Changes to an antibody Fv against the MANSC domain of Kunitz-type protease inhibitor 1

The starting design was an antibody Fv of 230 residues, sitting with its VH loops against a set of strands in the MANSC domain of human Kunitz-type protease inhibitor 1, and with VL alongside. The structures and outcomes were all computed rather than measured, so take each effect on binding as a prediction.

The target sequence: GVPGFVLDTNASVSNGATFLESPTVRRGWDCVRACCTTQNCNLALVELQPDRGEDAIAACFLINCLYEQNFVCKFAPREGFINY

The starting design: VH: QVELVQSGAEVKKPGESLKISCKGSGYNFAFESIGWVRQAPGKGLEWMGEIDFHYGTTEYSPSFQGQVTISADKSISTAYLQWSSLKASDTAMYYCARTWRINRITDYWGQGTLVTVSS VL: DIALTQPASVSGSPGQSITISCTGTSSDVGRYDTISWYQQHPGKAPKLMIYEVSSRSSGVSNRFSGSKSGNTASLTISGLQAEDEADYYCSSYVDSLRIHVFGGGTKLTVL

This is the structural model for those sequences.
């Protein structure tokens, strides 16, 4: 996973990204697995809880960053997220 | 293509209850929250709180906790701000605004609802 | 207690550049990369101009730029035009408290 970046939602949606689902899962791996079983998912964005550990995450966002076969998502620096 | 349409202006007396609404179109509750912002006449913007339907939670500014209730009805894409007992100091313009759950940016605002509370 | 401090007013002549500051008081503005700037004309809803410190919202002129140094964020407007006369607010998301905070606002007068 790639830490230290959050999705720029405004730019990404403008470029054609699709927001798929935000399942309630407990761990970062569970978020990745949900992306693997969700049609068109190619980004699993995990928000970490500040008090430690990939054991419990604050949120899981499943996103399709492909538009007309191009990766269109944009990112901004922000601690507390991991991108898969 | 997001639209947030707020209910019309209100004129009330102190002690009365009130519930104002913010109806959205073109947005996805799983990725978006609705916040409420107060602006007293001639004053600045004050964030009151927001509702996140995905987790079923509301967040309130410490200044407004216990003073108002924020709620929503997902089936009609509508958020609400309500008072059980209005005060004259509640006279203000009230905006609803969309905040992205992912990065917490507030990027679209309703037209505002003017609430006037006077004896 | 989290507060964002802005000057009450700034003024400039058409064609000049001006800068509006936004300084955190009890929380380090440098720790929160969600600084946004809003423009509000009289009687209108606020409009997002800058987000994530320096990113321009769609359709916003490149005369508007944002930056941050330490606990102070800055909005710079170059080539001032009469239409820029408005109130400007900074805001930040305070992740530890899960709340948003607005600055007190700055009235920009053009000439």
């Amino acid at each position: 996973g790639v830490p230290g970046f959050v999705l720029d939602t405004n730019a990404s949606v403008s470029n054609g990204a699709t927001f798929l689902e935000s399942p309630t899962v407990r761990r970062g791996w569970d978020c990745v697995r949900a992306c693997c079983t969700t049609q068109n998912c190619n980004l699993a964005l995990v928000e970490l809880q500040p008090d430690r550990g990939e054991d419990a995450i604050a949120a899981c966002f499943l996103i399709n960053c492909l538009y007309e076969q191009n990766f269109v998502c944009k990112f901004a620096p922000r601690e507390g997220f991991i991108n898969y | 293509q997001v639209e947030l349409v707020q209910s019309g202006a209100e004129v009330k007396k102190p002690g009365e209850s009130l519930k104002i609404s913010c109806k959205g179109s073109g947005y996805n509750f799983a990725f978006e929250s609705i916040g409420w912002v107060r602006q007293a006449p001639g004053k600045g913007l004050e964030w009151m709180g927001e509702i996140d339907f995905h987790y079923g939670t509301t967040e309130y500014s410490p200044s407004f906790q216990g003073q108002v209730t924020i709620s929503a009805d997902k089936s009609i894409s509508t958020a609400y701000l309500q008072w059980s007992s209005l005060k004259a100091s509640d006279t203000a313009m009230y905006y609803c605004a969309r905040t992205w759950r992912i990065n917490r940016i507030t990027d679209y605002w309703g037209q505002g609802t003017l609430v006037t509370v006077s004896s | 207690d989290i507060a964002l401090t802005q000057p009450a007013s700034v003024s400039g002549s058409p064609g000049q550049s001006i800068t509006i500051s936004c300084t955190g008081t009890s929380s380090d503005v440098g720790r929160y990369d969600t600084i946004s700037w809003y423009q509000q004309h009289p009687g209108k809803a606020p409009k997002l101009m800058i987000y994530e410190v320096s990113s321009r919202s769609s359709g916003v002129s490149n005369r508007f730029s944002g930056s941050k140094s330490g606990n102070t964020a800055s909005l710079t407007i170059s080539g001032l035009q009469a239409e820029d006369e408005a109130d400007y607010y900074c805001s930040s998301y305070v992740d530890s408290l899960r709340i948003h905070v607005f600055g007190g606002g700055t009235k920009l007068t053009v000439l």

Numbering runs sequentially along each chain, without an antibody scheme. In CDR-H3, VH Trp100, Arg101 and Ile102 together covered target Leu7, Thr9, Phe19 and Phe61, while VH Asn103 hydrogen-bonded to target Leu7, Thr9 and Arg78. VH Phe31 also met those target phenylalanines, and VH His54 and Tyr55 bonded to the target backbone. VL Tyr51 lay against target Asp8 and Asn10, and VL Glu52 formed a salt bridge with target Arg78.

1. Given tryptophan in place of VH Arg101 and arginine in place of VL Ser55, the model expected greatly diminished binding. Arg101 had hydrogen-bonded to target Ser22 and rested on Phe61, whereas Ser55 had only grazed target Asp8. The mutant could not be placed reliably. A rigid indole may be a poor substitute for a flexible chain with a polar tip, though neither change was tested alone. The starting sequence remained the working design.

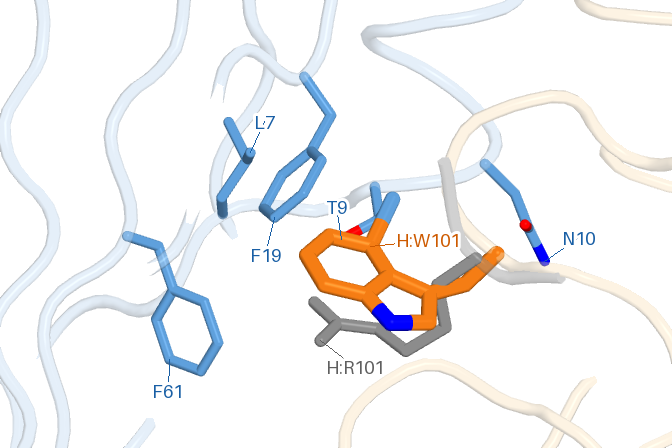
Tryptophan in place of VH Arg101, with the old binder laid onto the new pose, the old side chain gray, the new one orange, and target residues including Thr9, Phe19 and Phe61 blue. The close-ups each come from a single predicted structure, whose polar contacts are dashed; the discussion ignores those that don't recur across predictions.

2. For isoleucine in place of VH Phe29 and aspartate in place of VH Asn103, the computed verdict was a more stable complex. Position 29 had no lasting contact before or after. Asp103 kept the contact with target Val6 and the bonds to Thr9 and Arg78, but exchanged a bond to the Leu7 backbone for one to the Thr9 backbone, and settled against Thr9. A carboxylate accepts hydrogen bonds well, which may have outweighed the nearby negative charge of target Asp8. The credit belonged to the pair, and both entered the working design.

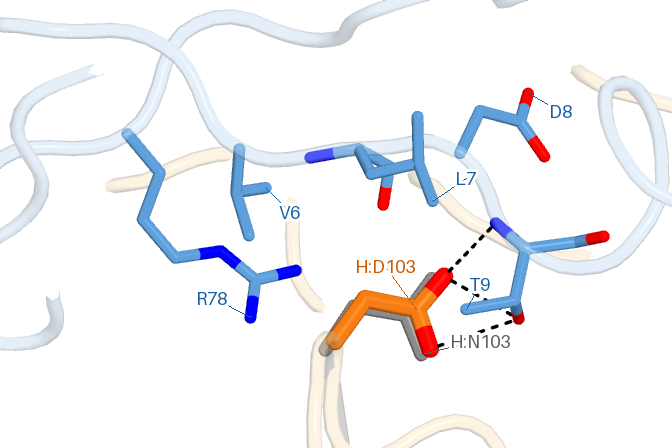
Aspartate in place of VH Asn103, with target Val6, Leu7, Asp8, Thr9 and Arg78.

3. The mutant with lysine in place of VH Ala30 and tyrosine in place of VL His100 was predicted to engage the target less strongly than the working design. Ala30 had brushed target Ser22, and the lysine reached target Glu21 to form a salt bridge. VL position 100 made no regular contact either way, but VL Asp95 came near the like charge of target Glu47. That repulsion may have counted, and a salt bridge often barely repays the water it displaces. Neither change was kept.

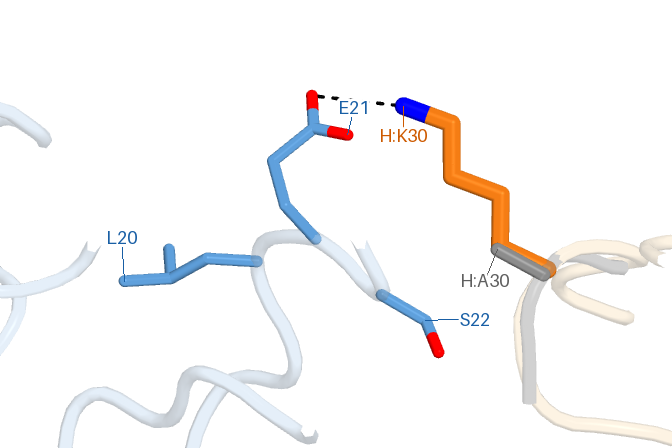
Lysine in place of VH Ala30, with target Leu20, Glu21 and Ser22.

4. With asparagine in place of VL Ser55, the model's guess was that binding stayed about the same. Both small polar residues only skimmed target Asp8. New hydrogen bonds appeared elsewhere, from VH Tyr27 to the backbone of target Ala17 and Phe19 and from VL Tyr51 to that of target Ala11, but brought no evident benefit. The serine stayed.

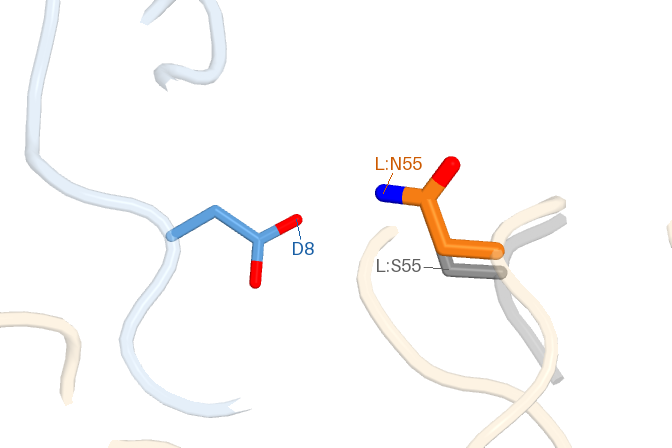
Asparagine in place of VL Ser55, with target Asp8.

5. Given tyrosine in place of VH Trp100 and valine in place of VL Glu52, binding was expected to weaken. The tyrosine still lay against target Thr9 and Phe19, but the valine lost the salt bridge to target Arg78 and scarcely reached Ala76. VL Asp95 paired with that arginine instead, while the positive VH Arg104 also drew near it. Either the smaller ring or the rearranged charges could have been responsible, and both changes were dropped.

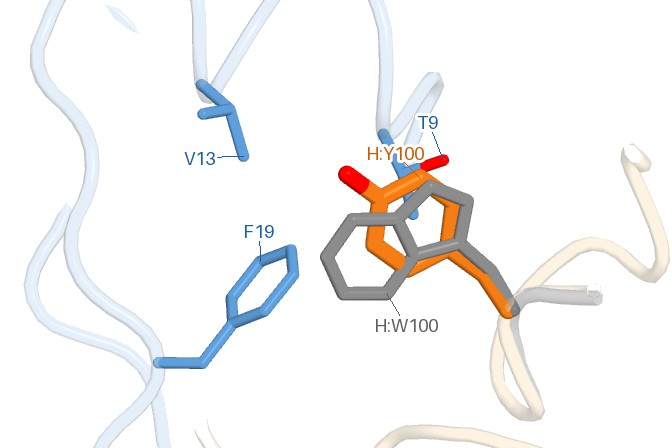
Tyrosine in place of VH Trp100, with target Thr9, Val13 and Phe19.

6. For leucine in place of VH Trp100 and tryptophan in place of VH Ile102, the predicted verdict was severe destabilization of binding. Trp100 had covered target Thr9 and Phe19, and Ile102 had nestled among target Leu7, Thr9, Phe19 and Phe61. No trustworthy arrangement emerged for the mutant, which was set aside. Both positions remained hydrophobic, so I suspected that shape mattered here too.

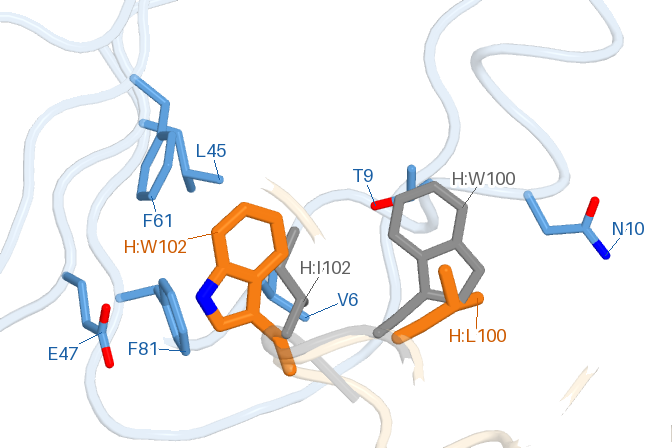
Leucine in place of VH Trp100 and tryptophan in place of VH Ile102, with the old binder laid onto the new pose and target residues including Thr9, Leu45 and Phe61.

7. The mutant with glycine in place of VH Ile102 and leucine in place of VH Asp103 engaged the target far less strongly in the model than the working design did. Its position was too uncertain to read contacts from. Glycine removed the side chain that had filled the hydrophobic patch, and leucine had no polar group for target Thr9. Either loss could have unseated the loop, and neither change went forward.

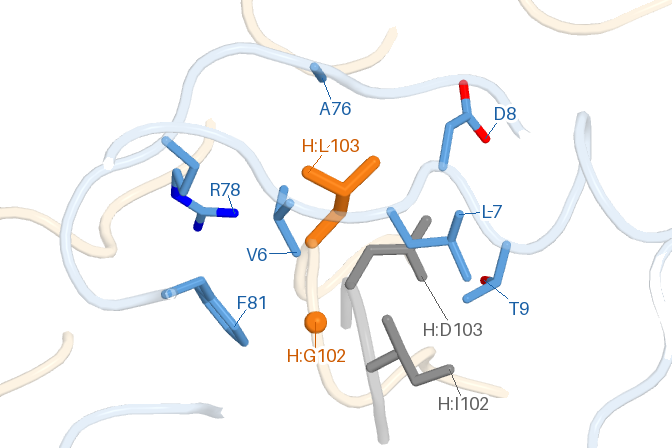
Glycine in place of VH Ile102 and leucine in place of VH Asp103, with target residues including Val6, Leu7, Thr9 and Arg78.

8. With phenylalanine in place of VH Ile102 and aspartate in place of VL Tyr32, the forecast was much weaker binding. The model found no convincing fit. Tyr32 had made no persistent contact, so my suspicion fell on the ring, perhaps too broad for the space between target Leu7, Phe19 and Phe61. An indirect effect of the VL change remained possible, and the working design stood.

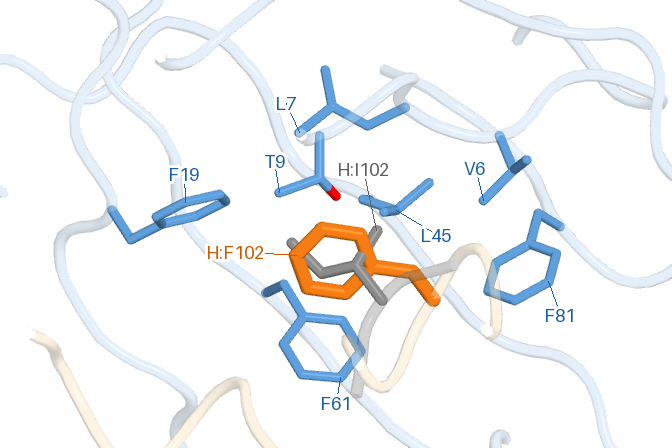
Phenylalanine in place of VH Ile102, with target residues including Leu7, Phe19, Leu45 and Phe61.

9. Given histidine in place of VH Asp103 and glutamine in place of VL Tyr51, the model expected binding to fall sharply. Asp103 had bonded to target Thr9 and Arg78, while Tyr51, a framework residue, had both leaned on and bonded to target Asp8 and Asn10. No dependable complex was obtained. Disturbing neighboring polar anchors together was plausibly too much, and both changes were discarded.

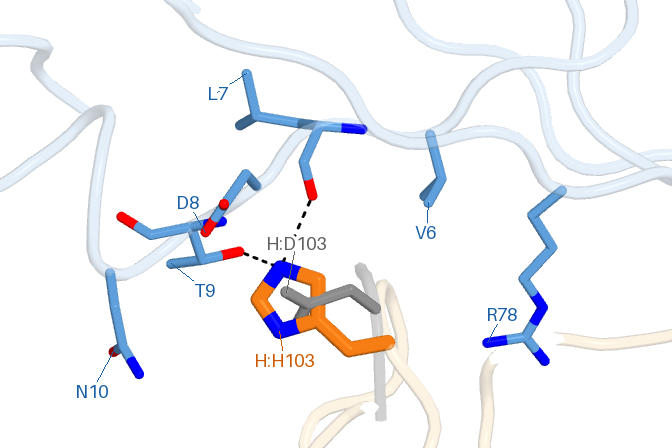
Histidine in place of VH Asp103, with target residues including Asp8, Thr9, Asn10 and Arg78.

10. For leucine in place of VH Trp100 and lysine in place of VH Arg104, the computed verdict was a far less stable complex. Lysine preserved the arginine's salt bridge to target Glu47, but leucine lost target Phe19 and only grazed Thr9 and Asn10. VL Tyr51 also stopped resting on target Asn10. New contacts, VH Asn28 with target Phe19 and VL Asp33 with target Arg78, did not compensate. The missing aromatic surface seemed the likelier cause, though it was not isolated, and neither change was retained.

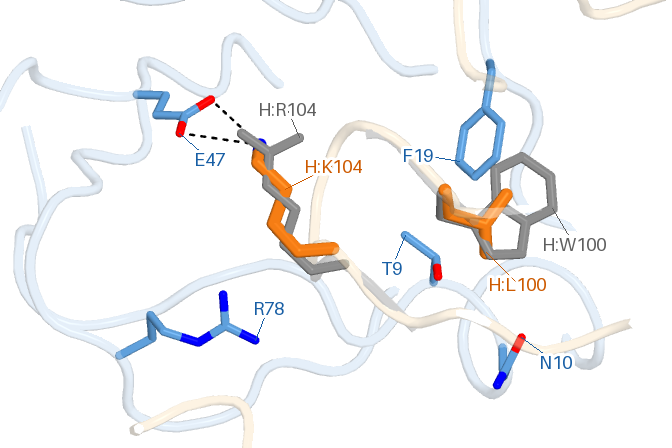
Leucine in place of VH Trp100 and lysine in place of VH Arg104, with target Thr9, Asn10, Phe19, Glu47 and Arg78.

11. The mutant with methionine in place of VH Phe31 was predicted to hold the target less strongly than the working design. Methionine still touched target Phe19, Glu21 and Phe61, and traded Leu20 for Ser22, while VH Trp100 picked up target Val13. This lone change suggested that a flat, rigid ring suited the target's phenylalanines better than a flexible chain did. Phe31 stayed.

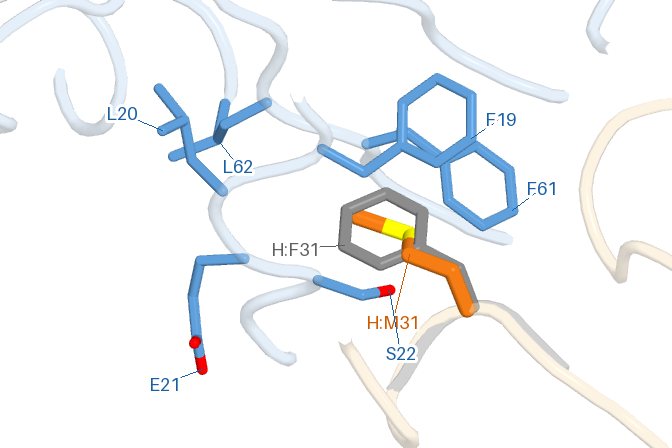
Methionine in place of VH Phe31, with target residues including Phe19, Leu20, Glu21, Ser22 and Phe61.

12. With valine in place of VH Glu32, the model's guess was that binding strengthened. Neither residue was in sustained contact with the target, so direct contacts did not explain the gain. Elsewhere, VH Tyr55 recovered the hydrogen bond to the backbone of target Ala58 seen at the start. Valine may have helped to position its loop, and it joined the working design.

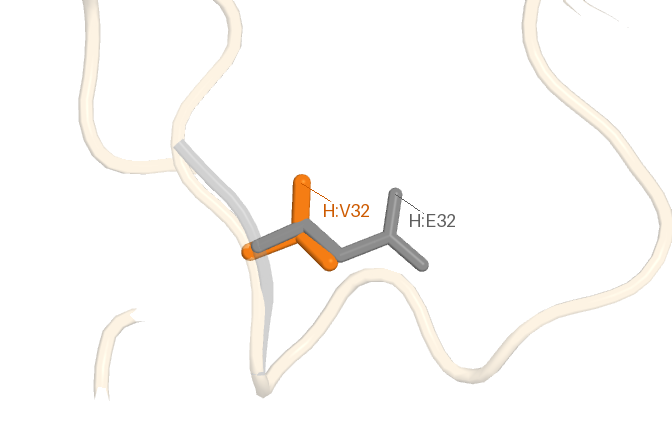
Valine in place of VH Glu32, with no target residue near enough to be drawn.

13. Given arginine in place of VH Tyr55 and alanine in place of VH Thr58, the model expected slightly improved binding. Arginine bonded to the backbone of target Ala58, as tyrosine had, and VH position 58 had no settled contact in either form. Both tyrosine and arginine can donate a hydrogen bond at long reach, but the contacts left the small gain unexplained. Both changes were carried forward.

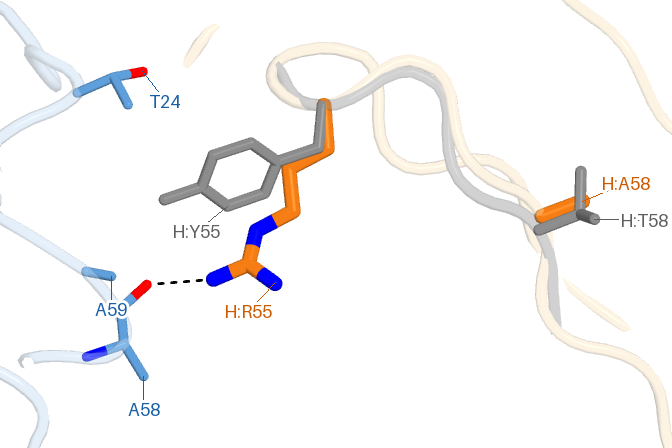
Arginine in place of VH Tyr55 and alanine in place of VH Thr58, with target Thr24, Ala58 and Ala59.

14. With tyrosine in place of VH Ala30 and glutamate in place of VH Arg104, the forecast was that binding weakened greatly. Tyrosine, like alanine, merely brushed target Ser22. Arg104 by now only skimmed target Arg78, and glutamate made no consistent contact. Such small differences did not account for the loss, although reversing a charge beside VH Asp103 might have disturbed CDR-H3. The working design was left as it was.

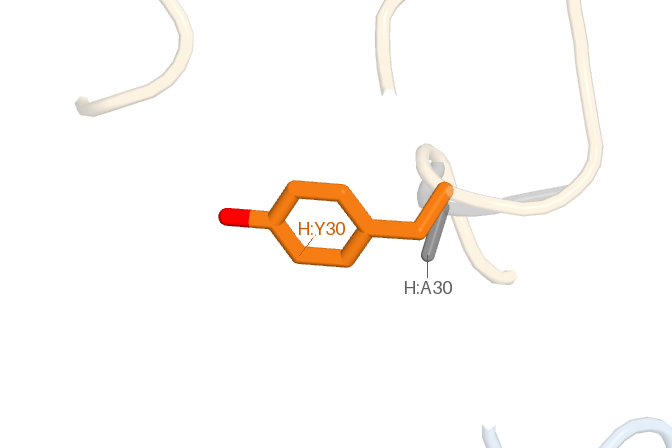
Tyrosine in place of VH Ala30, with no target residue near enough to be drawn.

The best design overall was mutant 13, which carried Ile29, Val32, Arg55, Ala58 and Asp103 in VH, with VL unchanged. It was predicted to bind far better than the start, and its interface was modelled with confidence.

The final design: VH: QVELVQSGAEVKKPGESLKISCKGSGYNIAFVSIGWVRQAPGKGLEWMGEIDFHRGTAEYSPSFQGQVTISADKSISTAYLQWSSLKASDTAMYYCARTWRIDRITDYWGQGTLVTVSS VL: DIALTQPASVSGSPGQSITISCTGTSSDVGRYDTISWYQQHPGKAPKLMIYEVSSRSSGVSNRFSGSKSGNTASLTISGLQAEDEADYYCSSYVDSLRIHVFGGGTKLTVL

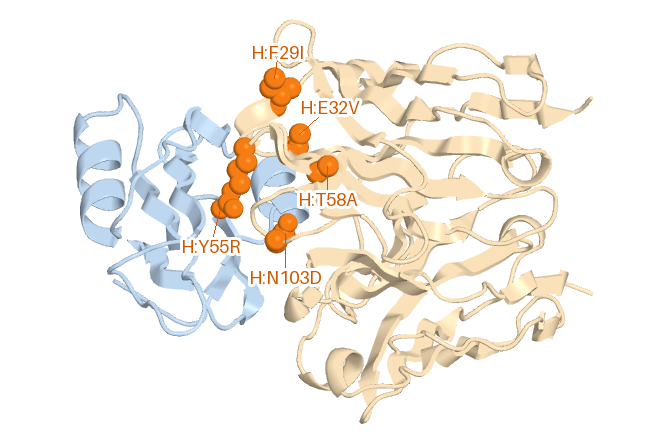
The whole final complex, with the target pale blue, the binder pale orange and the side chains that differ from the start as orange spheres.

So what did this target want from a binder? The predictions favored a closely fitted hydrophobic center over target Leu7, Phe19 and Phe61: phenylalanine at VH 31, tryptophan at VH 100 and the branched isoleucine at VH 102. Around it, they favored polar partners: aspartate at VH 103 for target Thr9, VH Arg101 and His54 for target Ser22, a long hydrogen-bond donor at VH 55 for the backbone of target Ala58, VL Tyr51 for target Asp8 and Asn10, and VL Glu52 opposite target Arg78. Away from direct contact, they preferred valine to glutamate at VH 32.

They disfavored methionine at VH 31. With less certainty, because the changes came in pairs, they also argued against leucine or tyrosine at VH 100, tryptophan at VH 101, glycine or an aromatic ring at VH 102, leucine or histidine at VH 103, large residues at VH 30, a reversed charge at VH 104, and giving up VL Tyr51 or Glu52.